Mutating a nanobody against a Halobacterium NUDIX protein

The target is a NUDIX domain-containing protein from Halobacterium: MDDYALVLNVDAAVVRGDDYLVVKRSSEEEHAAGTLSFPGRKVDSDALGDAIRETARREDHDEVGVETGVVEYVTGSPFTANESTECLNVVVHCEYESGEPEVREPEEVADVFWLGYDELADHKDVPEQVREYADAVEASR

The starting nanobody, numbered sequentially along its chain: QVQLQESGGGLVQAGGSLRLSCAVSGITASTLFMYWYRQAPGKQRELVAIIIPDDIILYADSAKGRFTISRDNTKNTVYLQMDNLKPEDTAVYYCNAEGGIDEYWGQGTQVTVSS

Predicted starting complex, target first:
Amino acid sequence: MDDYALVLNVDAAVVRGDDYLVVKRSSEEEHAAGTLSFPGRKVDSDALGDAIRETARREDHDEVGVETGVVEYVTGSPFTANESTECLNVVVHCEYESGEPEVREPEEVADVFWLGYDELADHKDVPEQVREYADAVEASR
Amino acid sequence: QVQLQESGGGLVQAGGSLRLSCAVSGITASTLFMYWYRQAPGKQRELVAIIIPDDIILYADSAKGRFTISRDNTKNTVYLQMDNLKPEDTAVYYCNAEGGIDEYWGQGTQVTVSS
């Protein structure tokens, strides 16, 4: 019946000084094309321990090519998908350590760059939910 | 030093209840992502429940409706209340925590459900 018991997604707000690492979603995406967001991915259903931190660090490396150290919880957004699937989106603050941001998954990501908080908060391509997440991260710092 | 210590396991008849405890020392549990996992003989360890800061909770389908995770911040302890237990719930149950740059595991506590 159900293959997985839950869906857990991690959005990684990678911060370097006053700047946030943002990705621009590919024009080939069916949803959210052209919008700016944080790197993010679903936690694998067979993850064992360190699930949230390791997912964030792996996504930062695999999607955009940066290495991060400390990962701290910022906020969570529970929701129900497809009428019955309980899901949780966890936003974490990741401290940038090294790497030059680059697009590693061009089918999903059109661009990656650093953006200061003030620009992010006012940007026309940043969805309201992402803006709310950025506000939460900024307040936690 | 951070330590997680499980307790509350044991033998129980099908339909019964147990409450597992994970006592946390050396760090404040409310700042951590806290998990219960279980591992039945011959099977892979599987996630049962998550409680994260802000007491947001998510359950695996196998636990939903029968198990309840909770946190008591005055005792720095996370609980797993297991009701209407079935033989297939027989497993070693592990408490796991992550936060900052570290992860922690307890030693496990055996739950055995007889028919």

All structures and outcomes here are a model's predictions, plausible but never checked by measurement.

Q: The binder's Asp102, in CDR3, hydrogen bonds through its backbone to the target's Arg53. What does mutating Asp102 to Gly do?

A: The calculation is essentially indifferent, so the starting sequence remains the working design. Glycine makes the same backbone bond, which suggests that the acidic side chain adds little.

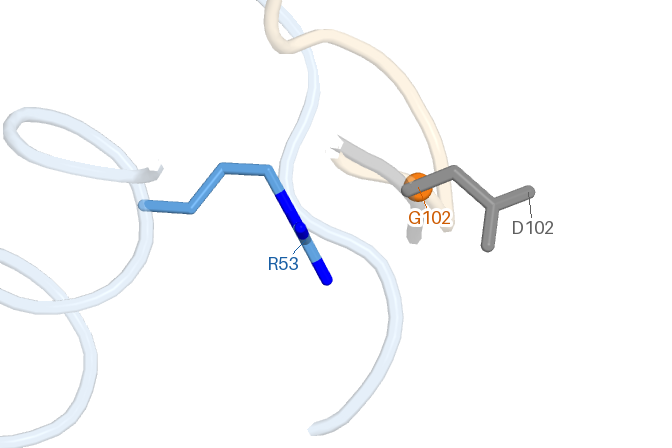
Asp102 to Gly beside Arg53, with the old side chain in gray, the new one in orange and target residues in blue. Each close-up shows one of several predicted models, with close polar atoms joined by dashes; the text goes by what most predictions agree on, which may be fewer bonds.

Q: In CDR2, Leu58 rests against the target's Leu6, Glu86 and Leu88. How does Leu58 to Asn fare?

A: It is strongly disfavored by the calculation and is dropped. The model can no longer place the binder with confidence. Asparagine is similar in size to leucine but polar, probably a poor match for the target's leucines.

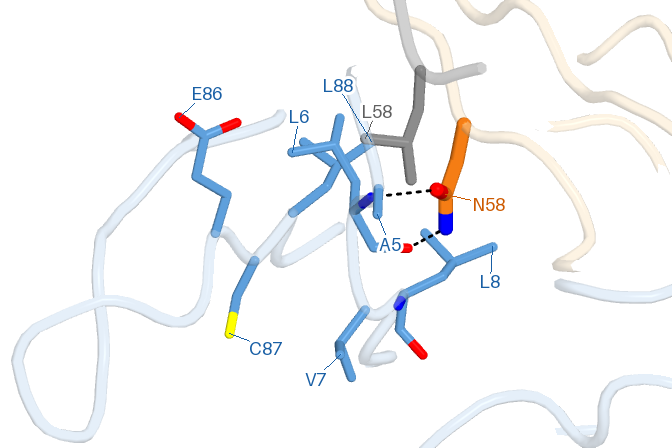
Leu58 to Asn, with the target's Leu6, Leu8, Glu86 and Leu88.

Q: The binder's Ile52, also in CDR2, touches the target's Tyr73. What about Ile52 to Leu?

A: The calculation has no real preference, and isoleucine stays. Leucine keeps Tyr73 and reaches the target's Leu88, while the binder's Phe33 loses the target's Val90. The gain and loss may cancel.

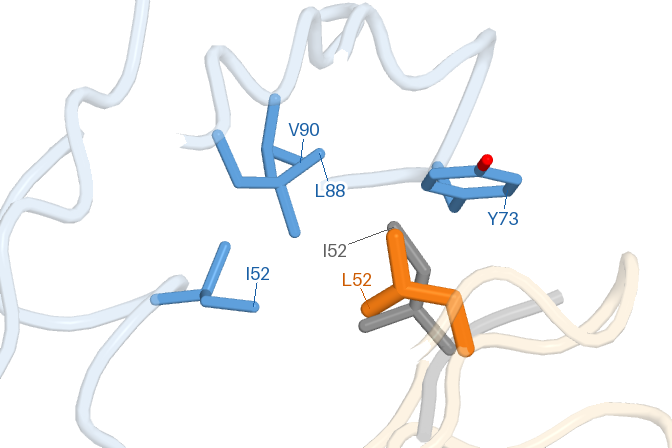
The binder's Ile52 to Leu, with the target's Tyr73, Leu88 and Val90.

Q: Further along CDR2, Ile56 lies against the target's Gly76, Pro78 and Leu88. What happens with Ile56 to Leu?

A: This step is favored by the calculation and becomes the working design. Leu56 contacts Gly76 and Leu88, though not Pro78 in this structure. The binder's Leu58 now reaches the target's Val7 and Leu8, and the binder's Asp61 hydrogen bonds to the backbone of the target's Ala5. Moving the side chain's branch point may let this stretch settle more snugly.

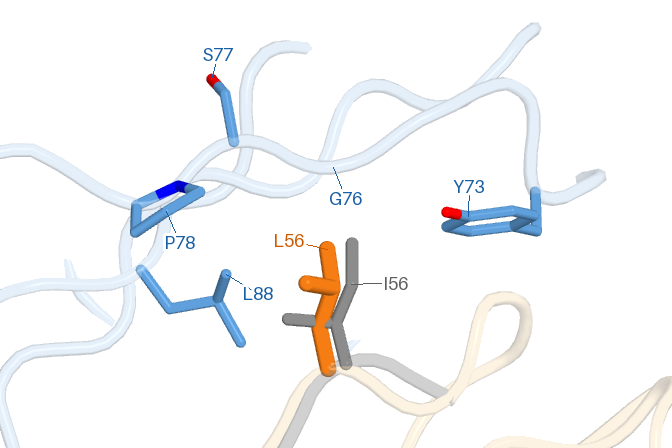
Ile56 to Leu, with the target's Gly76, Pro78 and Leu88.

Q: The binder's Ile50, in CDR2, only grazes the target's Leu6 and Leu8, and Asn96, in CDR3, just brushes the target's Gly49 and Asp50. What comes of Ile50 to Tyr together with Asn96 to Val?

A: The pair is disfavored by the calculation and left behind. Tyr50 meets the target's Leu8 and Ile52 and hydrogen bonds to the Asp50 backbone, while Val96 makes no lasting contact. The binder's Glu98 gains a salt bridge to the target's Arg53, but contacts with the target's Val90 and Leu48 disappear, as does a hydrogen bond to Tyr73. The bulky ring may displace its neighbors, though neither mutation can be singled out.

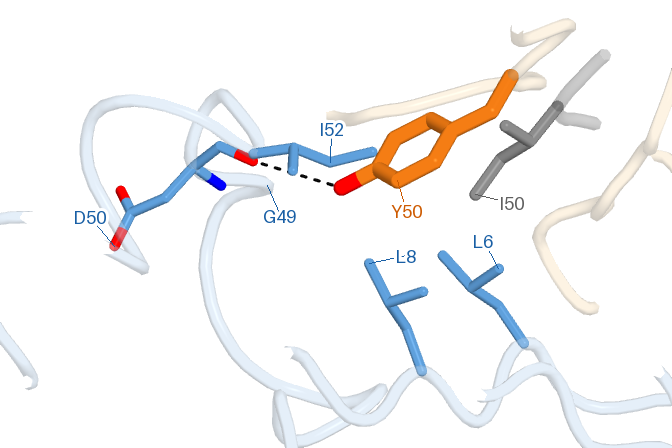
Ile50 to Tyr, with the target's Leu8, Asp50 and Ile52.

Q: In CDR3, Glu103 touches the target's Gly49 and Asp50 and hydrogen bonds to the Asp50 backbone, while Asp102 has its backbone bond to the target's Arg53. How does Asp102 to Gly do alongside Glu103 to Asp?

A: The calculation favors the combination, and both mutations join the working design. The new residues keep those contacts, although Asp103 sits near the like charge of Asp50. The binder's Asp61 now bonds to the target's Ala5 backbone to backbone, while the binder's Tyr37 and Ile101 lose hydrogen bonds. The contacts do not readily explain the gain. Gly102 alone was neutral earlier, which points to Asp103 or the pairing, but Asp103 is not tested alone.

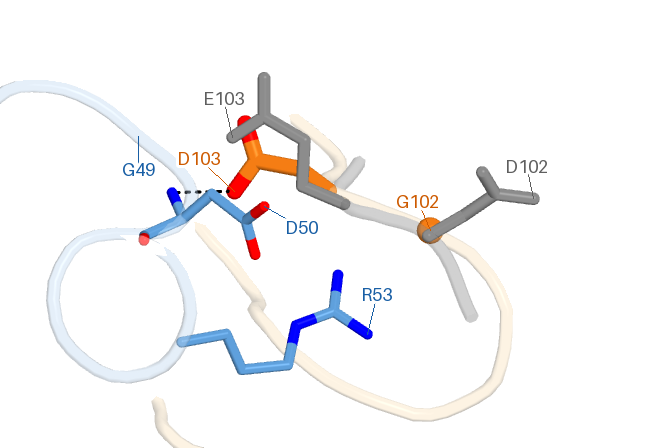
Glu103 to Asp and Asp102 to Gly, with the target's Gly49, Asp50 and Arg53.

Q: Asp54, in CDR2, both hydrogen bonds to the target's Tyr73 and leans against it. What is the effect of Asp54 to Gly?

A: Glycine is heavily disfavored by the calculation, so aspartate stays. Gly54 has no stable contact with the target, and the binder's Asp61 loses its backbone bond to Ala5. The side chain probably anchors the loop on Tyr73, and glycine may also make the loop floppier.

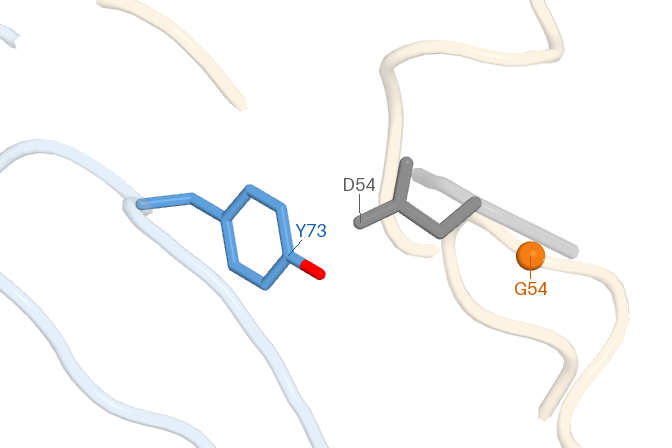
Asp54 to Gly, with the target's Tyr73.

Q: In the working design, Leu56 covers the target's Gly76, Pro78 and Leu88. How does Leu56 to His compare?

A: The calculation disfavors it, and leucine is kept. Histidine touches the same residues and adds a hydrogen bond to the Gly76 backbone, but the binder's Pro53 loses its backbone bond to the target's Tyr73. A polar ring seems less suited to this largely nonpolar patch, even with a bond to offer.

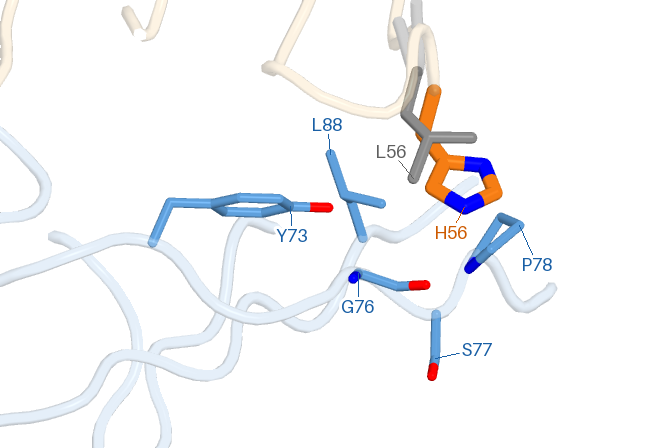
Leu56 to His, with the target's Tyr73, Gly76, Pro78 and Leu88.

Q: Pro53, in CDR2, contacts the target's Tyr73 and bonds to it through the backbone. Glu98, in CDR3, lies along the target's Asp50 to Arg53, hydrogen bonding to the backbones of Ala51, Ile52 and Arg53 and forming a salt bridge with Arg53. What follows from Pro53 to Leu plus Glu98 to His?

A: This step is strongly disfavored by the calculation and discarded. No reliable binding pose emerges. Glu98 appears to cap the start of a target helix, where exposed backbone NH groups welcome a negative charge, and histidine would be a poor substitute. Losing proline could also reshape CDR2, so either mutation may be responsible.

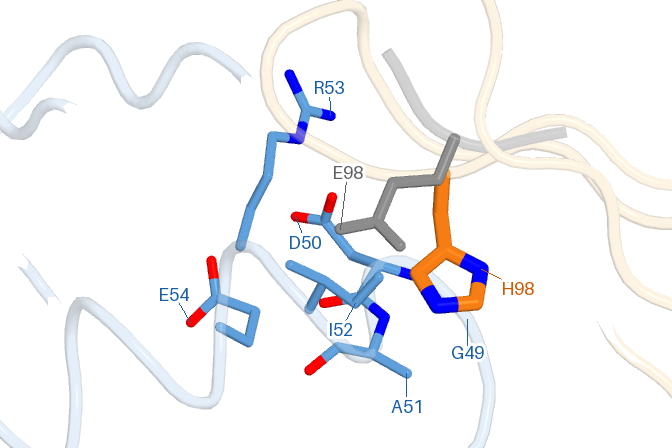
Glu98 to His, with the variant laid onto the earlier design's pose beside the target's Asp50 to Arg53.

Q: Back at the binder's Asp54, which touches and hydrogen bonds to the target's Tyr73, what does Asp54 to Asn do?

A: It is disfavored by the calculation, though less than glycine, and is not kept. Asparagine retains the hydrogen bond but no longer nestles against Tyr73. The binder's Leu58 also loses the target's Leu88, and the Asp61 bond to Ala5 goes. A charged carboxylate may hold the tyrosine better than a neutral amide does.

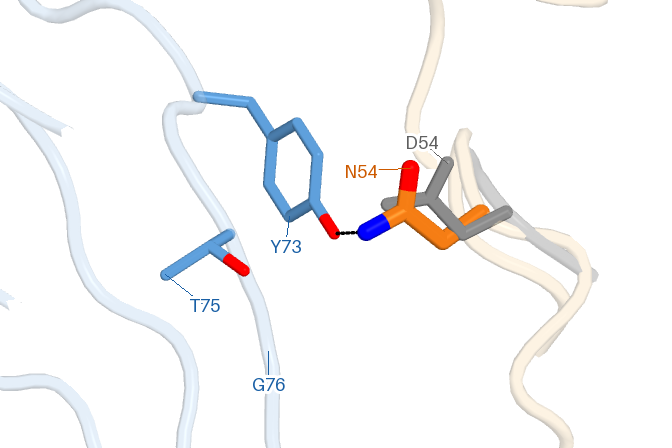
Asp54 to Asn, with the target's Tyr73, Thr75 and Gly76.

Q: The binder's Leu56 sits on the target's Gly76, Pro78 and Leu88. What about Leu56 to Arg?

A: The calculation disfavors arginine by a wide margin, so Leu56 remains. Arg56 touches Pro78 and Leu88 and hydrogen bonds to the Gly76 backbone, while the binder's Gly102 loses its bond to the target's Arg53. As with histidine, the new bond probably cannot repay putting a polar group, here a charged one, on a greasy surface.

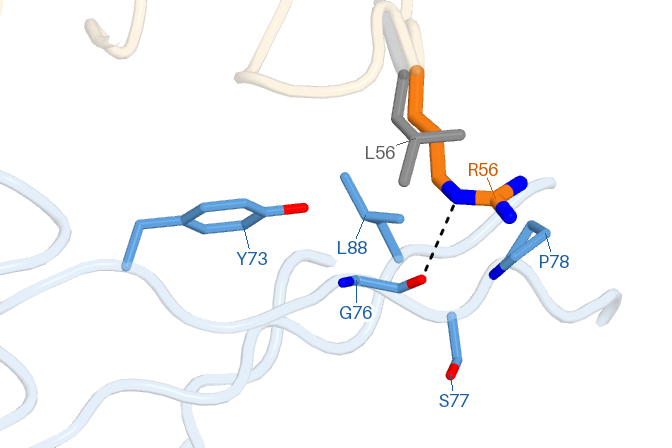
Leu56 to Arg, with the target's Gly76, Pro78 and Leu88.

Q: Leu56 occupies that same patch, and Glu98 bonds to the backbone of the target's Ala51, Ile52 and Arg53. How does Leu56 to Phe fare together with Glu98 to Asp?

A: The pair is sharply disfavored by the calculation, and neither is carried forward. Phe56 touches Gly76 and Leu88 but not Pro78, and neighboring binder residues lose the target's Leu88, Cys87 and Ala5. Asp98 keeps the Arg53 salt bridge but loses the backbone hydrogen bonds. Aspartate may be too short and phenylalanine too bulky, but their effects cannot be separated.

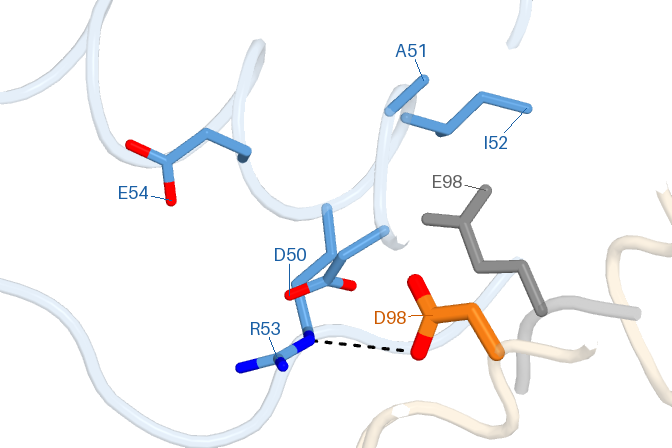
Glu98 to Asp, with the target's Asp50, Ala51, Ile52 and Arg53.

Q: The binder's Leu58 now sits among the target's Leu6, Leu8, Cys87 and Leu88. What happens with Leu58 to Thr?

A: Threonine is disfavored by the calculation and set aside. It touches the target's Val7 and Leu88 and hydrogen bonds to the Val7 backbone, but gives up Leu6, Leu8 and Cys87. The binder's Phe33, Tyr37 and Leu47 lose hydrophobic contacts too. A small polar residue probably underfills this site.

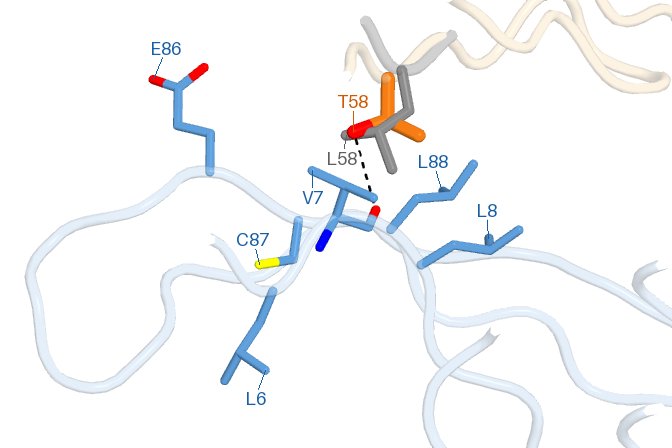
Leu58 to Thr, with the target's Leu6, Val7, Leu8 and Leu88.

Q: With Leu58 in that same cluster of target residues, what does Leu58 to Lys do?

A: The calculation strongly disfavors it, and leucine stays. As with asparagine, the model finds no convincing placement for the binder. Burying a charge among leucines is likely costly, even with the target's Glu86 nearby.

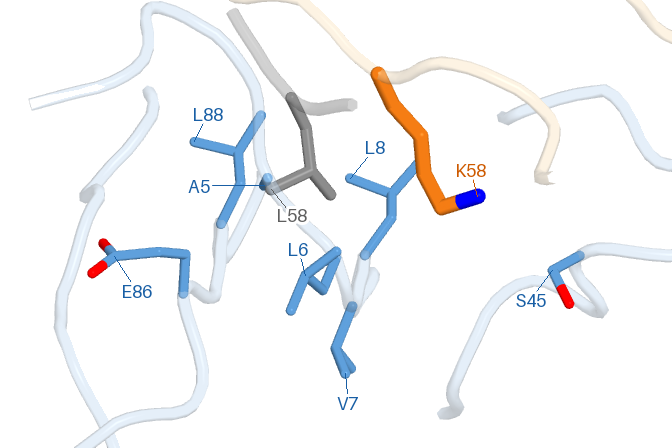
Leu58 to Lys, with the target's Leu6, Leu8, Glu86 and Leu88.

Q: Gly100, in CDR3, hydrogen bonds through its backbone to the target's Arg53. How does Gly100 to Pro turn out?

A: Proline is favored by the calculation and enters the working design. It touches the target's Glu72 and makes a backbone-to-backbone bond with Val71, a bond Gly100 had in the starting design. Its own bond to Arg53 is gone, and the binder's Glu98 and Gly102 also lose some contact with that arginine. Proline may stiffen the loop in a shape that suits the target's strand.

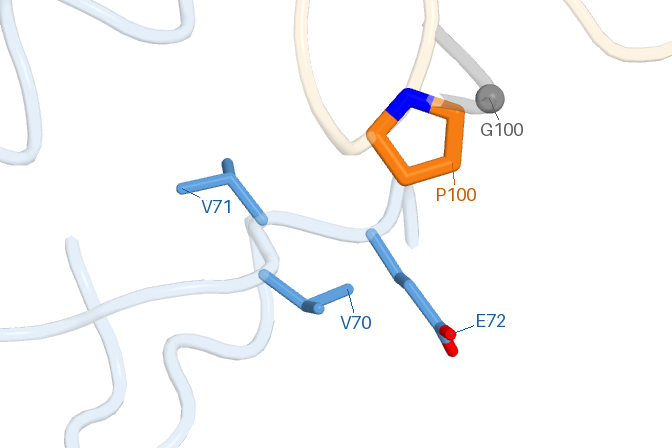
Gly100 to Pro, with the old binder laid onto the new pose beside the target's Val70, Val71 and Glu72.

The best design overall carries Ile56 to Leu, Gly100 to Pro, Asp102 to Gly and Glu103 to Asp. The calculation favors it strongly over the start and is confident in its interface.

The final sequence: QVQLQESGGGLVQAGGSLRLSCAVSGITASTLFMYWYRQAPGKQRELVAIIIPDDLILYADSAKGRFTISRDNTKNTVYLQMDNLKPEDTAVYYCNAEGPIGDYWGQGTQVTVSS

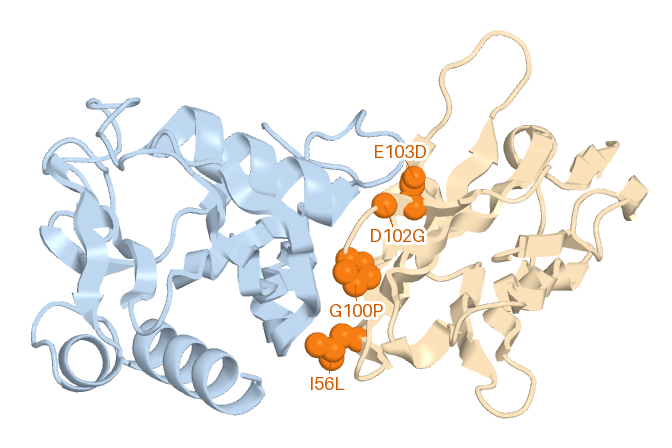
The final complex, with the target in pale blue, the binder in pale orange and the side chains that differ from the start as orange spheres.

The predictions favor a binder that covers the target's hydrophobic strands with aliphatic side chains. Leucine is preferred at binder position 58, against the target's Leu6, Leu8 and Leu88, and at position 56, against Gly76, Pro78 and Leu88. The target's Tyr73 is best met by aspartate at binder position 54, supported by Phe33, Pro53 and either isoleucine or leucine at 52.

In CDR3, the predictions favor keeping Glu98 at the start of the target's helix, although it was only changed in pairs. They also favor proline at 100, and Gly102 together with Asp103. They argue against polar or charged residues at 56 and 58, even ones that add a hydrogen bond, and against removing or neutralizing the acid at 54.